# Reshaping a helical minibinder for a bacterial winged helix-turn-helix regulator

Our starting design was a 63-residue minibinder that laid two helices against a bacterial winged helix-turn-helix transcriptional regulator. Every structure and binding effect here was computed; nothing was measured.

The target: MSEKSIIGDKRLFYKFNISQRVLLKHVNREMTKKLGVPAIHTAALFYLLEHDGCLSKDLSQVLFQNKSATTTLVERMIKNGLISKTSSATDGRASHIFLTDKGHDIGERARPLVNDFNDELLEHFTTAELEVIHRFLDTIIEKYS

The starting binder: SKDIIAFIFFIAADQIQQQIDQVEEERRRAGEGGEEAERLDRELAQLYQQQKNMMEEMRRYLN

Backbone model:
Amino acid sequence: MSEKSIIGDKRLFYKFNISQRVLLKHVNREMTKKLGVPAIHTAALFYLLEHDGCLSKDLSQVLFQNKSATTTLVERMIKNGLISKTSSATDGRASHIFLTDKGHDIGERARPLVNDFNDELLEHFTTAELEVIHRFLDTIIEKYS
Amino acid sequence: SKDIIAFIFFIAADQIQQQIDQVEEERRRAGEGGEEAERLDRELAQLYQQQKNMMEEMRRYLN
């Protein structure tokens, strides 16, 4: 080791903070630019592509949201024309969430964008380099969670 | 597909962190003692547990 320090290279903390924010901002910008929706809407659409007609609580679980956050998300997605909601005539507690044609189209067009984001991250790294990056990140998660 | 599921976790983690940041700011402004501070402390505890549960689920699902 050519240098000793408490945390190795002090710029690692700054790089973690900045890289996470830049990546998230880029993802939201690209989803908005190309699809007209923020990334949280596309995350919900991905679930609905496989689980059309699911309950609101199913969305809460997969998105790790509380009930009020999911209610707000659903209202915004309805306003954006992506989904519709129906309730049982005999059970007002059950609401089912369905894709509209627009929601289905945007969800399907979002799939290759996610693949593009992953490809861009990996583009200039060998398999061995990626293994080291994964091991570094996994070590942090295992040691401090 | 694991890429789609990893994307969902990535976005959900950001949403939970935004909620935590907002409630932490409200907690700092409330000061010590009283029902508002206690309510915010309970809300933070729930959010921290929700974040922990998500991280555990992510590890199980993606490994």
């Amino acid at each position: 080791m050519s240098e000793k320090s408490i945390i190795g290279d002090k710029r690692l903390f700054y790089k973690f903070n900045i890289s996470q924010r830049v990546l998230l901002k880029h993802v939201n910008r690209e989803m908005t630019k190309k699809l007209g929706v923020p990334a949280i809407h596309t995350a919900a659409l991905f679930y609905l592509l496989e689980h059309d007609g699911c309950l609101s609580k199913d969305l809460s679980q997969v998105l790790f949201q509380n009930k009020s956050a999911t209610t707000t998300l659903v209202e915004r997605m309805i306003k954006n024309g992506l989904i519709s909601k129906t309730s049982s005539a005999t059970d007002g507690r059950a609401s089912h969430i369905f894709l509209t044609d627009k929601g289905h189209d945007i969800g399907e067009r979002a799939r290759p964008l996610v693949n593009d984001f992953n490809d861009e991250l990996l583009e200039h790294f060998t398999t061995a380099e990626l293994e080291v990056i994964h091991r570094f990140l996994d070590t942090i998660i295992e040691k401090y969670s | 597909s694991k890429d789609i599921i990893a994307f969902i976790f990535f976005i959900a983690a950001d949403q939970i962190q935004q909620q935590i940041d907002q409630v932490e700011e409200e907690r700092r402004r409330a000061g010590e003692g009283g029902e508002e501070a206690e309510r915010l402390d309970r809300e933070l505890a729930q959010l921290y547990q929700q974040q922990k549960n998500m991280m555990e689920e992510m590890r199980r699902y993606l490994n």

Helix 1 made most of the contacts. Its I4, F7, I8, F10 and I11 covered a largely hydrophobic target surface running from L23 to F46 and V114, while its F9, A12 and I16 gathered around target F64. Helix 2 reached F64 through Q50 and M54, and the target's C-terminus through R59. Each mutant was built on, and compared with, the best design so far, which we'll call the template.

## Q46->E

The first replacement, Q46->E in helix 2, left predicted affinity essentially unchanged. Neither side chain held a steady contact with the target, so the added charge apparently had little to act on.

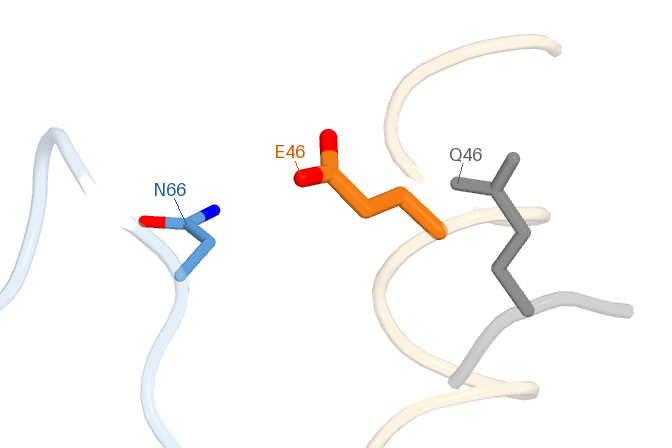
Binder Q46->E near target N66, with the old side chain gray, the new one orange and target residues blue. Here and below, any dashes link polar atoms that lie close in one sampled model; the discussion ignores those that don't recur across predictions.

## R59->N

R59->N, further along helix 2, was predicted to be neutral. Arginine had rested against target I141 and hydrogen-bonded to S145; the shorter asparagine only grazed them. Binder Q50 also picked up target N66. The arginine's contacts seemed dispensable.

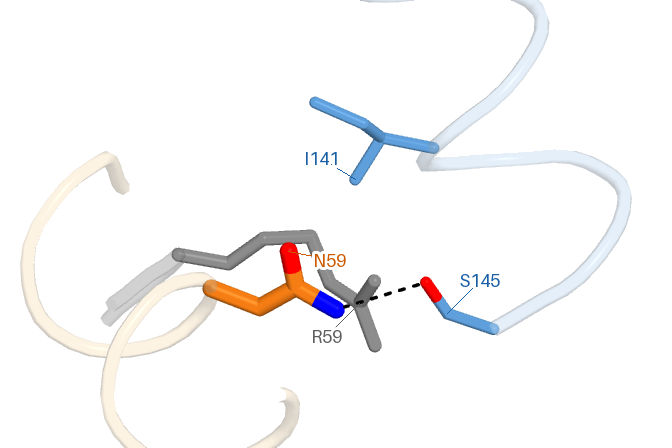
Binder R59->N with target I141 and S145.

## D3->E

With D3->E, at the start of helix 1, predicted affinity held steady. Aspartate's hydrogen bond to target N118 gave way to glancing contacts with V114, N115 and N118, suggesting that this bond contributed little.

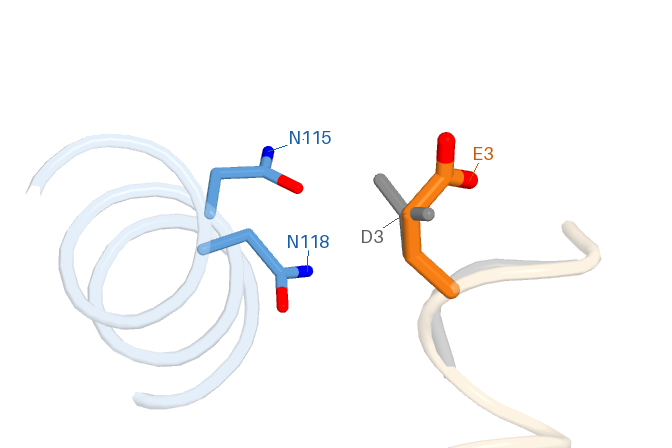
Binder D3->E with target N115 and N118.

## R59->L

R59->L made no real difference to predicted binding. Leucine leaned on target S145 but gave up the hydrogen bond and the I141 contact. We still had the starting design as our template.

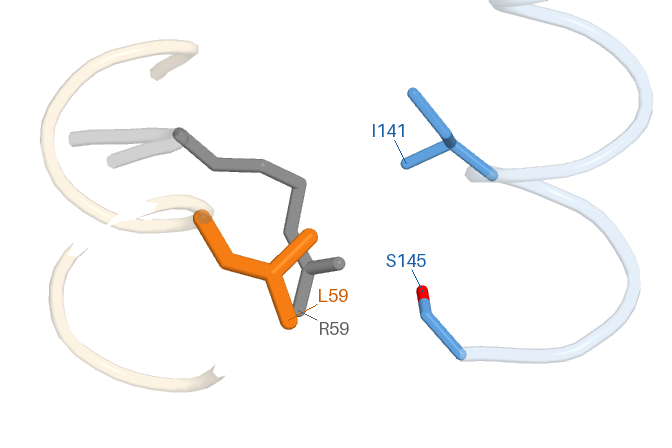
Binder R59->L with target I141 and S145.

## Q50->I

Q50->I, in helix 2, was predicted to improve binding. Glutamine had hydrogen-bonded to the backbone of target F64, whereas isoleucine settled against F64 and N66. Nonpolar packing on this loop was probably worth more than an exposed hydrogen bond competing with water. Although binder I11 lost target A43, this mutant became the template.

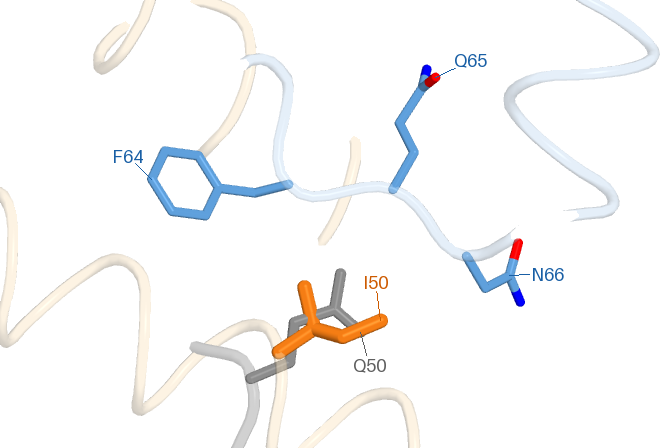
Binder Q50->I with target F64, Q65 and N66.

## M54->K

Predicted affinity fell sharply with M54->K, one turn along. Lysine kept methionine's contact with target F64 and added Q61, including a backbone hydrogen bond. Other contacts shifted, with binder F7 losing target A43 and binder E57 losing F64. Perhaps the new bond could not repay the cost of placing a charge in the hydrophobic cluster around F64.

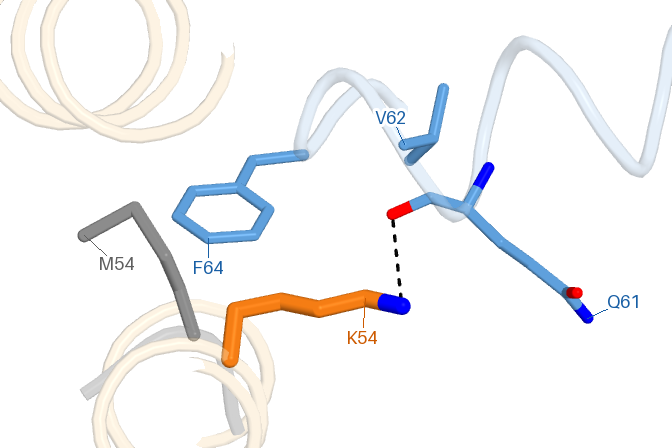
Binder M54->K with target Q61, V62 and F64.

## I11->Y, I50->F and R59->E

Together, I11->Y, I50->F and R59->E were predicted to impair binding severely. In the template, these positions met target A39 and I40, F64 and N66, and S145, respectively. The mutant could not be placed reliably on the target, so its contacts are unknown and no single replacement can be blamed.

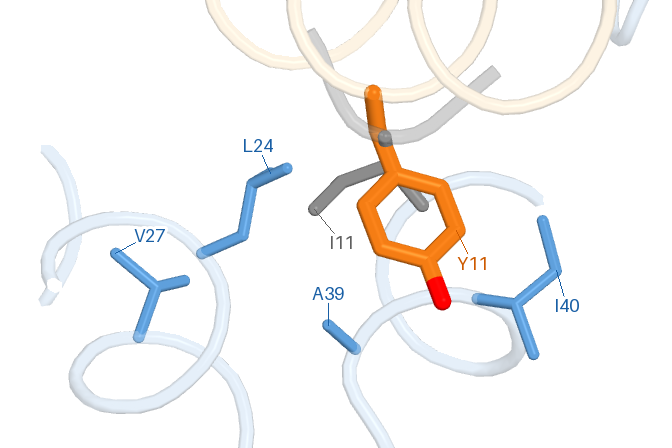
Binder I11->Y with target L24, V27, A39 and I40.

## F7->V

F7->V, in helix 1, greatly decreased predicted affinity. The ring had spanned target V27, M31, A43, F46 and V114; valine reached only V114, and binder I4 lost that same residue. The small side chain probably left a hydrophobic pocket unfilled, which a new contact between binder I8 and target F46 could not offset.

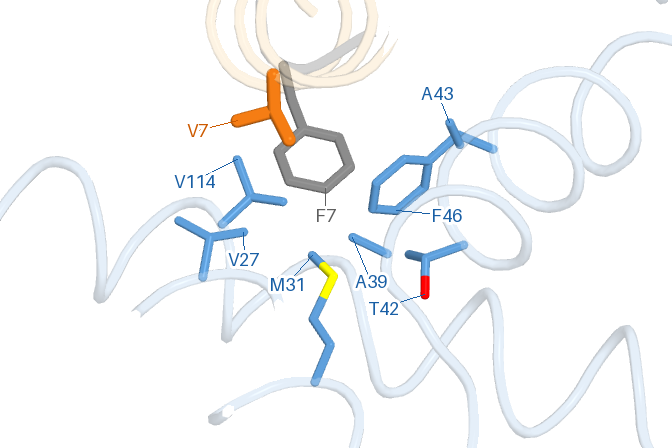
Binder F7->V with target V27, M31, A39, T42, A43, F46 and V114.

## I11->F

A large drop in predicted affinity followed I11->F. Isoleucine had fitted against target A39 and I40. Phenylalanine kept A39 but traded I40 for L24 and V27, while binder I4 lost target V114. This site seemed to need a particular shape as well as hydrophobicity.

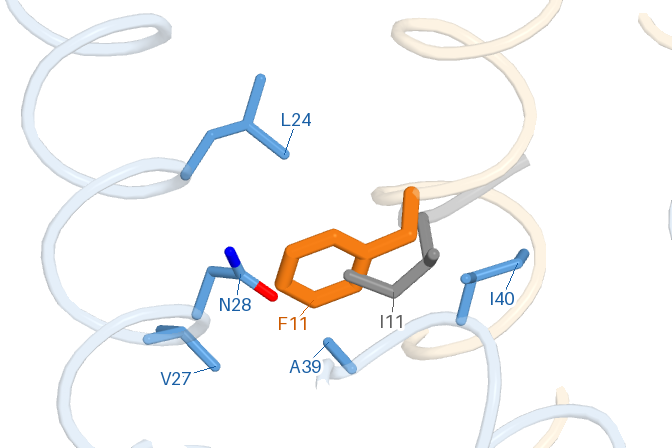
Binder I11->F with target L24, V27, N28, A39 and I40.

## Q19->H

Predicted affinity increased with Q19->H, further along helix 1. Both side chains merely brushed target N66 and A69, so the contacts do not explain the gain. H19 joined I50 in the template.

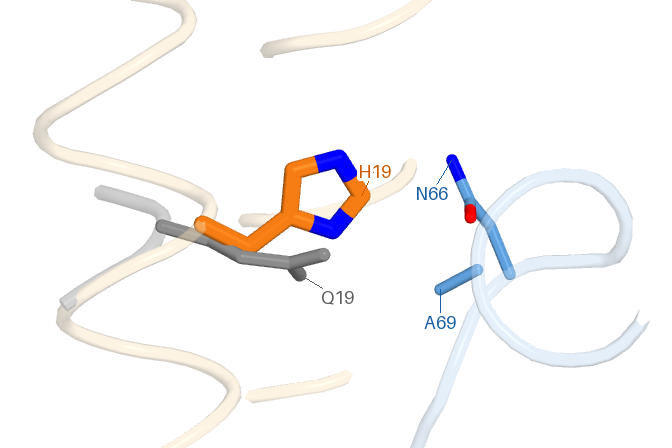
Binder Q19->H with target N66 and A69.

## I16->L

I16->L left predicted binding about where it was. By now this helix 1 position only skimmed target F64, and leucine did likewise, although binder A12 lost its F64 contact. Either isomer seemed acceptable, and we kept isoleucine.

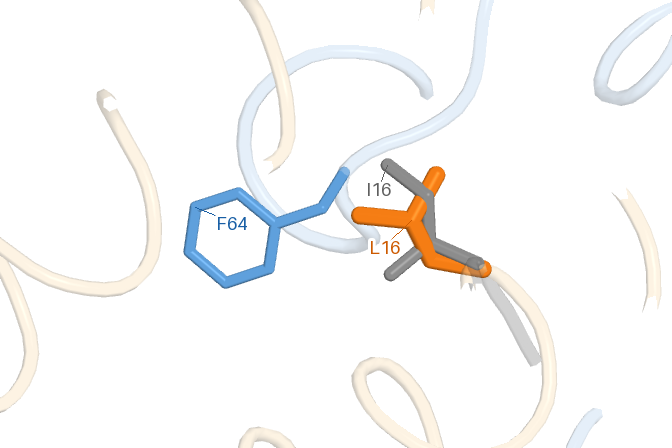
Binder I16->L with target F64.

## Q46->F

Q46->F was predicted to impair binding badly. Glutamine had been in faint contact with target N66, and phenylalanine pressed against it. The contacts offer no clear explanation, though a bulky ring may suit this polar edge less well than glutamine or glutamate.

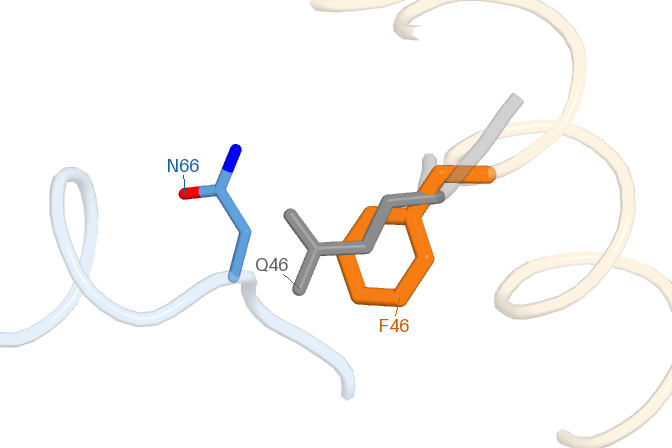
Binder Q46->F with target N66.

## A12->V, Q46->L and M54->Y

Combining A12->V, Q46->L and M54->Y decreased predicted affinity steeply. V12 still met target L63 and F64, Y54 still met F64, and L46 had no lasting contact. Binder E43 and L47 both lost target N66, and binder F7 lost target A43. Extra bulk around F64 may have displaced the helices, but the replacements cannot be separated.

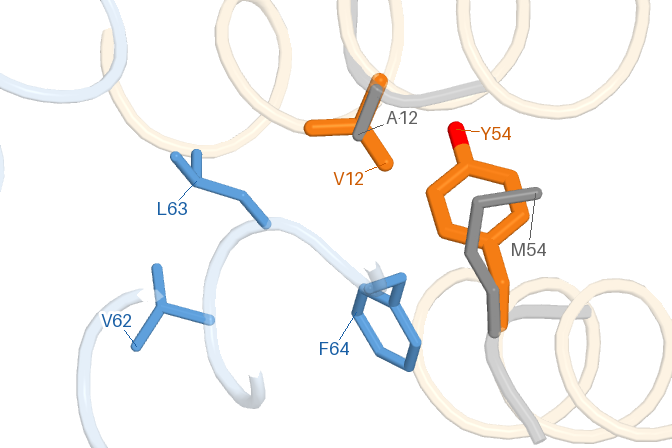
Binder A12->V and M54->Y with target V62, L63 and F64.

## F7->L, D14->E and E57->D

The mutant carrying F7->L, D14->E and E57->D was also predicted to bind far more weakly. The acidic replacements kept their contacts, E14 with target L24 and D57 with target F64. Leucine, like valine before it, retained only target V114. That makes the missing ring the likeliest cause, though this mutant did not isolate it.

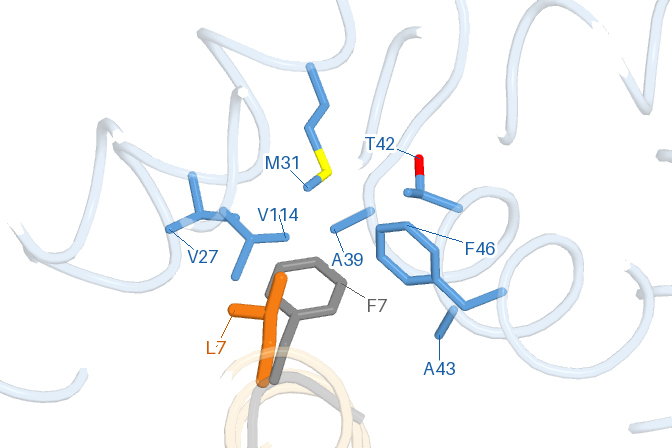
Binder F7->L with target V27, M31, A39, T42, A43, F46 and V114.

## I8->V

Trimming helix 1 with I8->V had little effect on predicted affinity. Valine preserved the contact with target A43, while binder F7 gained target A39 and binder A12 lost target L63. A slightly smaller branched residue appeared sufficient, but the template kept I8.

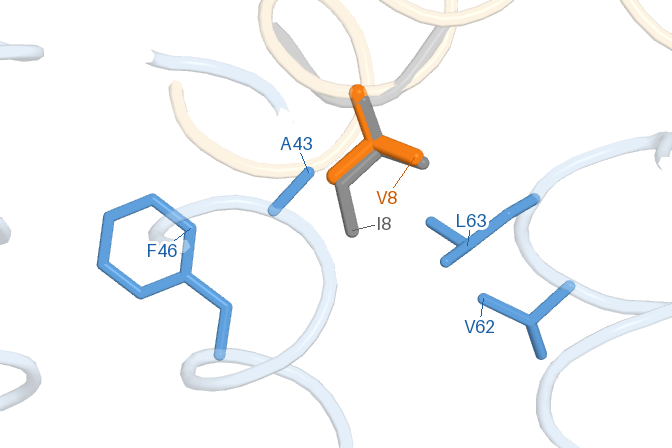
Binder I8->V with target A43, F46, V62 and L63.

## F9->S

F9->S brought a large decrease in predicted affinity. Phenylalanine had lain against target F64, and serine made no stable contact. With no other contact changes, the loss most likely came from removing this aromatic packing.

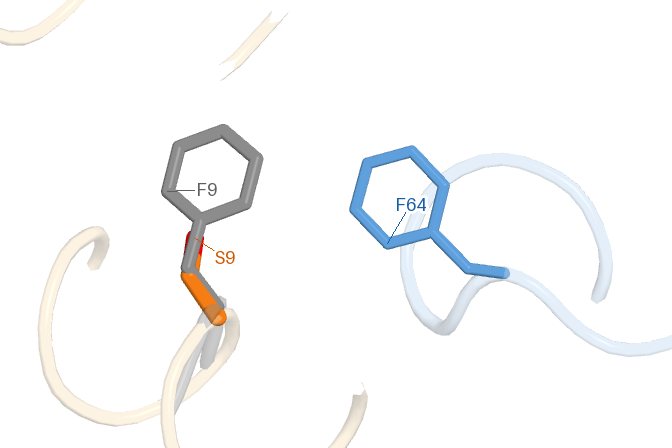
Binder F9->S with target F64.

## I11->K, D14->E and Q15->S

I11->K, D14->E and Q15->S, all in helix 1, were jointly predicted to impair binding greatly. K11 lay along target A39, I40 and A43, E14 stayed on target L24, and both hydrogen-bonded to target N28. S15 lost glutamine's contact with target I40 and only grazed Q65. Burying a charge or uncovering I40 could each have outweighed the new bonds.

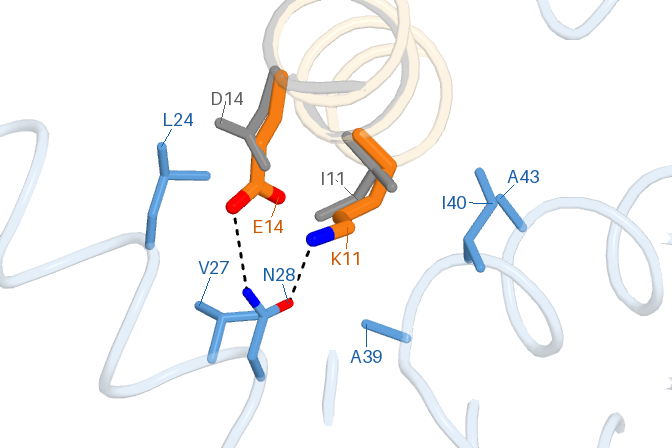
Binder I11->K and D14->E with target L24, V27, N28, A39, I40 and A43.

## D3->L, E38->K and M54->A

For D3->L, E38->K and M54->A together, predicted affinity increased. Leucine exchanged the hydrogen bond to target N118 for packing against V114, N115 and N118. Position 38 had no steady target contact either way, and A54 still met target F64.

Binder F7, I8 and I11 gained target F117, F46 and A43, respectively, while binder F7 lost A43 and binder E57 lost F64. Broader nonpolar coverage may have helped, though no replacement can take sole credit. All three entered the template.

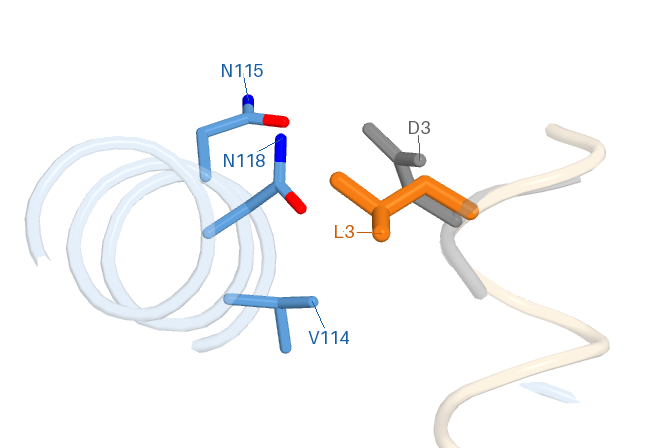
Binder D3->L with target V114, N115 and N118.

## I8->Y

I8->Y was predicted to impair binding heavily. Isoleucine had been touching target A43 and F46; tyrosine kept only A43. Binder I11 lost target A43, and binder A13 and I16 lost target F64, although binder E57 regained it. Since valine had been tolerated, the large ring probably pushed helix 1 out of place.

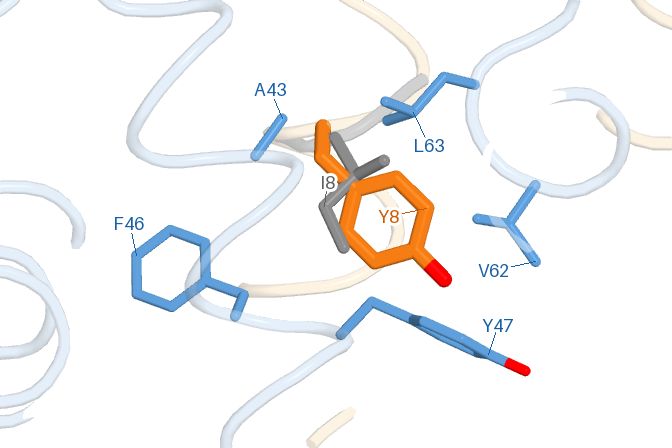
Binder I8->Y with target A43, F46, Y47, V62 and L63.

## What this target wants from a binder

The best design carried D3->L, Q19->H, E38->K, Q50->I and M54->A. Its interface was modelled with confidence, and its predicted affinity was far above that of the start.

Its sequence: SKLIIAFIFFIAADQIQQHIDQVEEERRRAGEGGEEAKRLDRELAQLYQIQKNAMEEMRRYLN

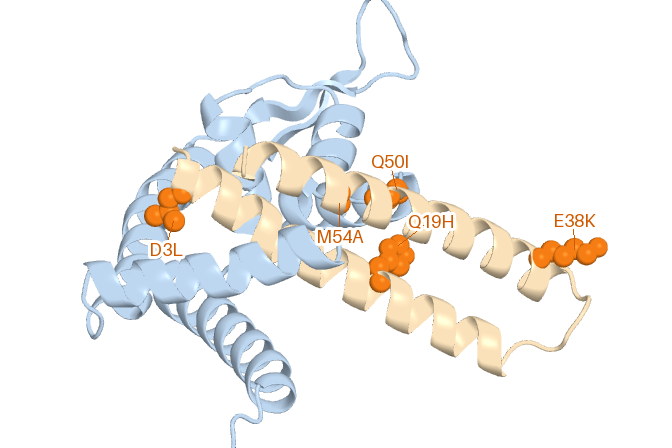
The final complex, with the target pale blue, the binder pale orange and side chains that differ from the start as orange spheres.

The predictions favor a closely fitted hydrophobic face on helix 1. Binder position 7 wants phenylalanine, reaching target V27, M31, F46, V114 and F117. Position 8 suits isoleucine or valine, and position 11 suits isoleucine against target A39, I40 and A43. Binder I4 and F10 complete this face but were never varied.

Around target F64, the predictions favor binder F9 and I50, with an uncharged, nonpolar residue such as alanine or methionine at 54. Histidine at 19 was favored for unclear reasons, and L3, K38 and A54 were supported only as a group. Position 59 tolerated asparagine and leucine.

They argue against shrinking binder F7 or F9, putting rings at 8, 11 or 46, and placing lysine at 54 or, less certainly, at 11. Across these models, well-fitted nonpolar packing appeared to matter more than added hydrogen bonds.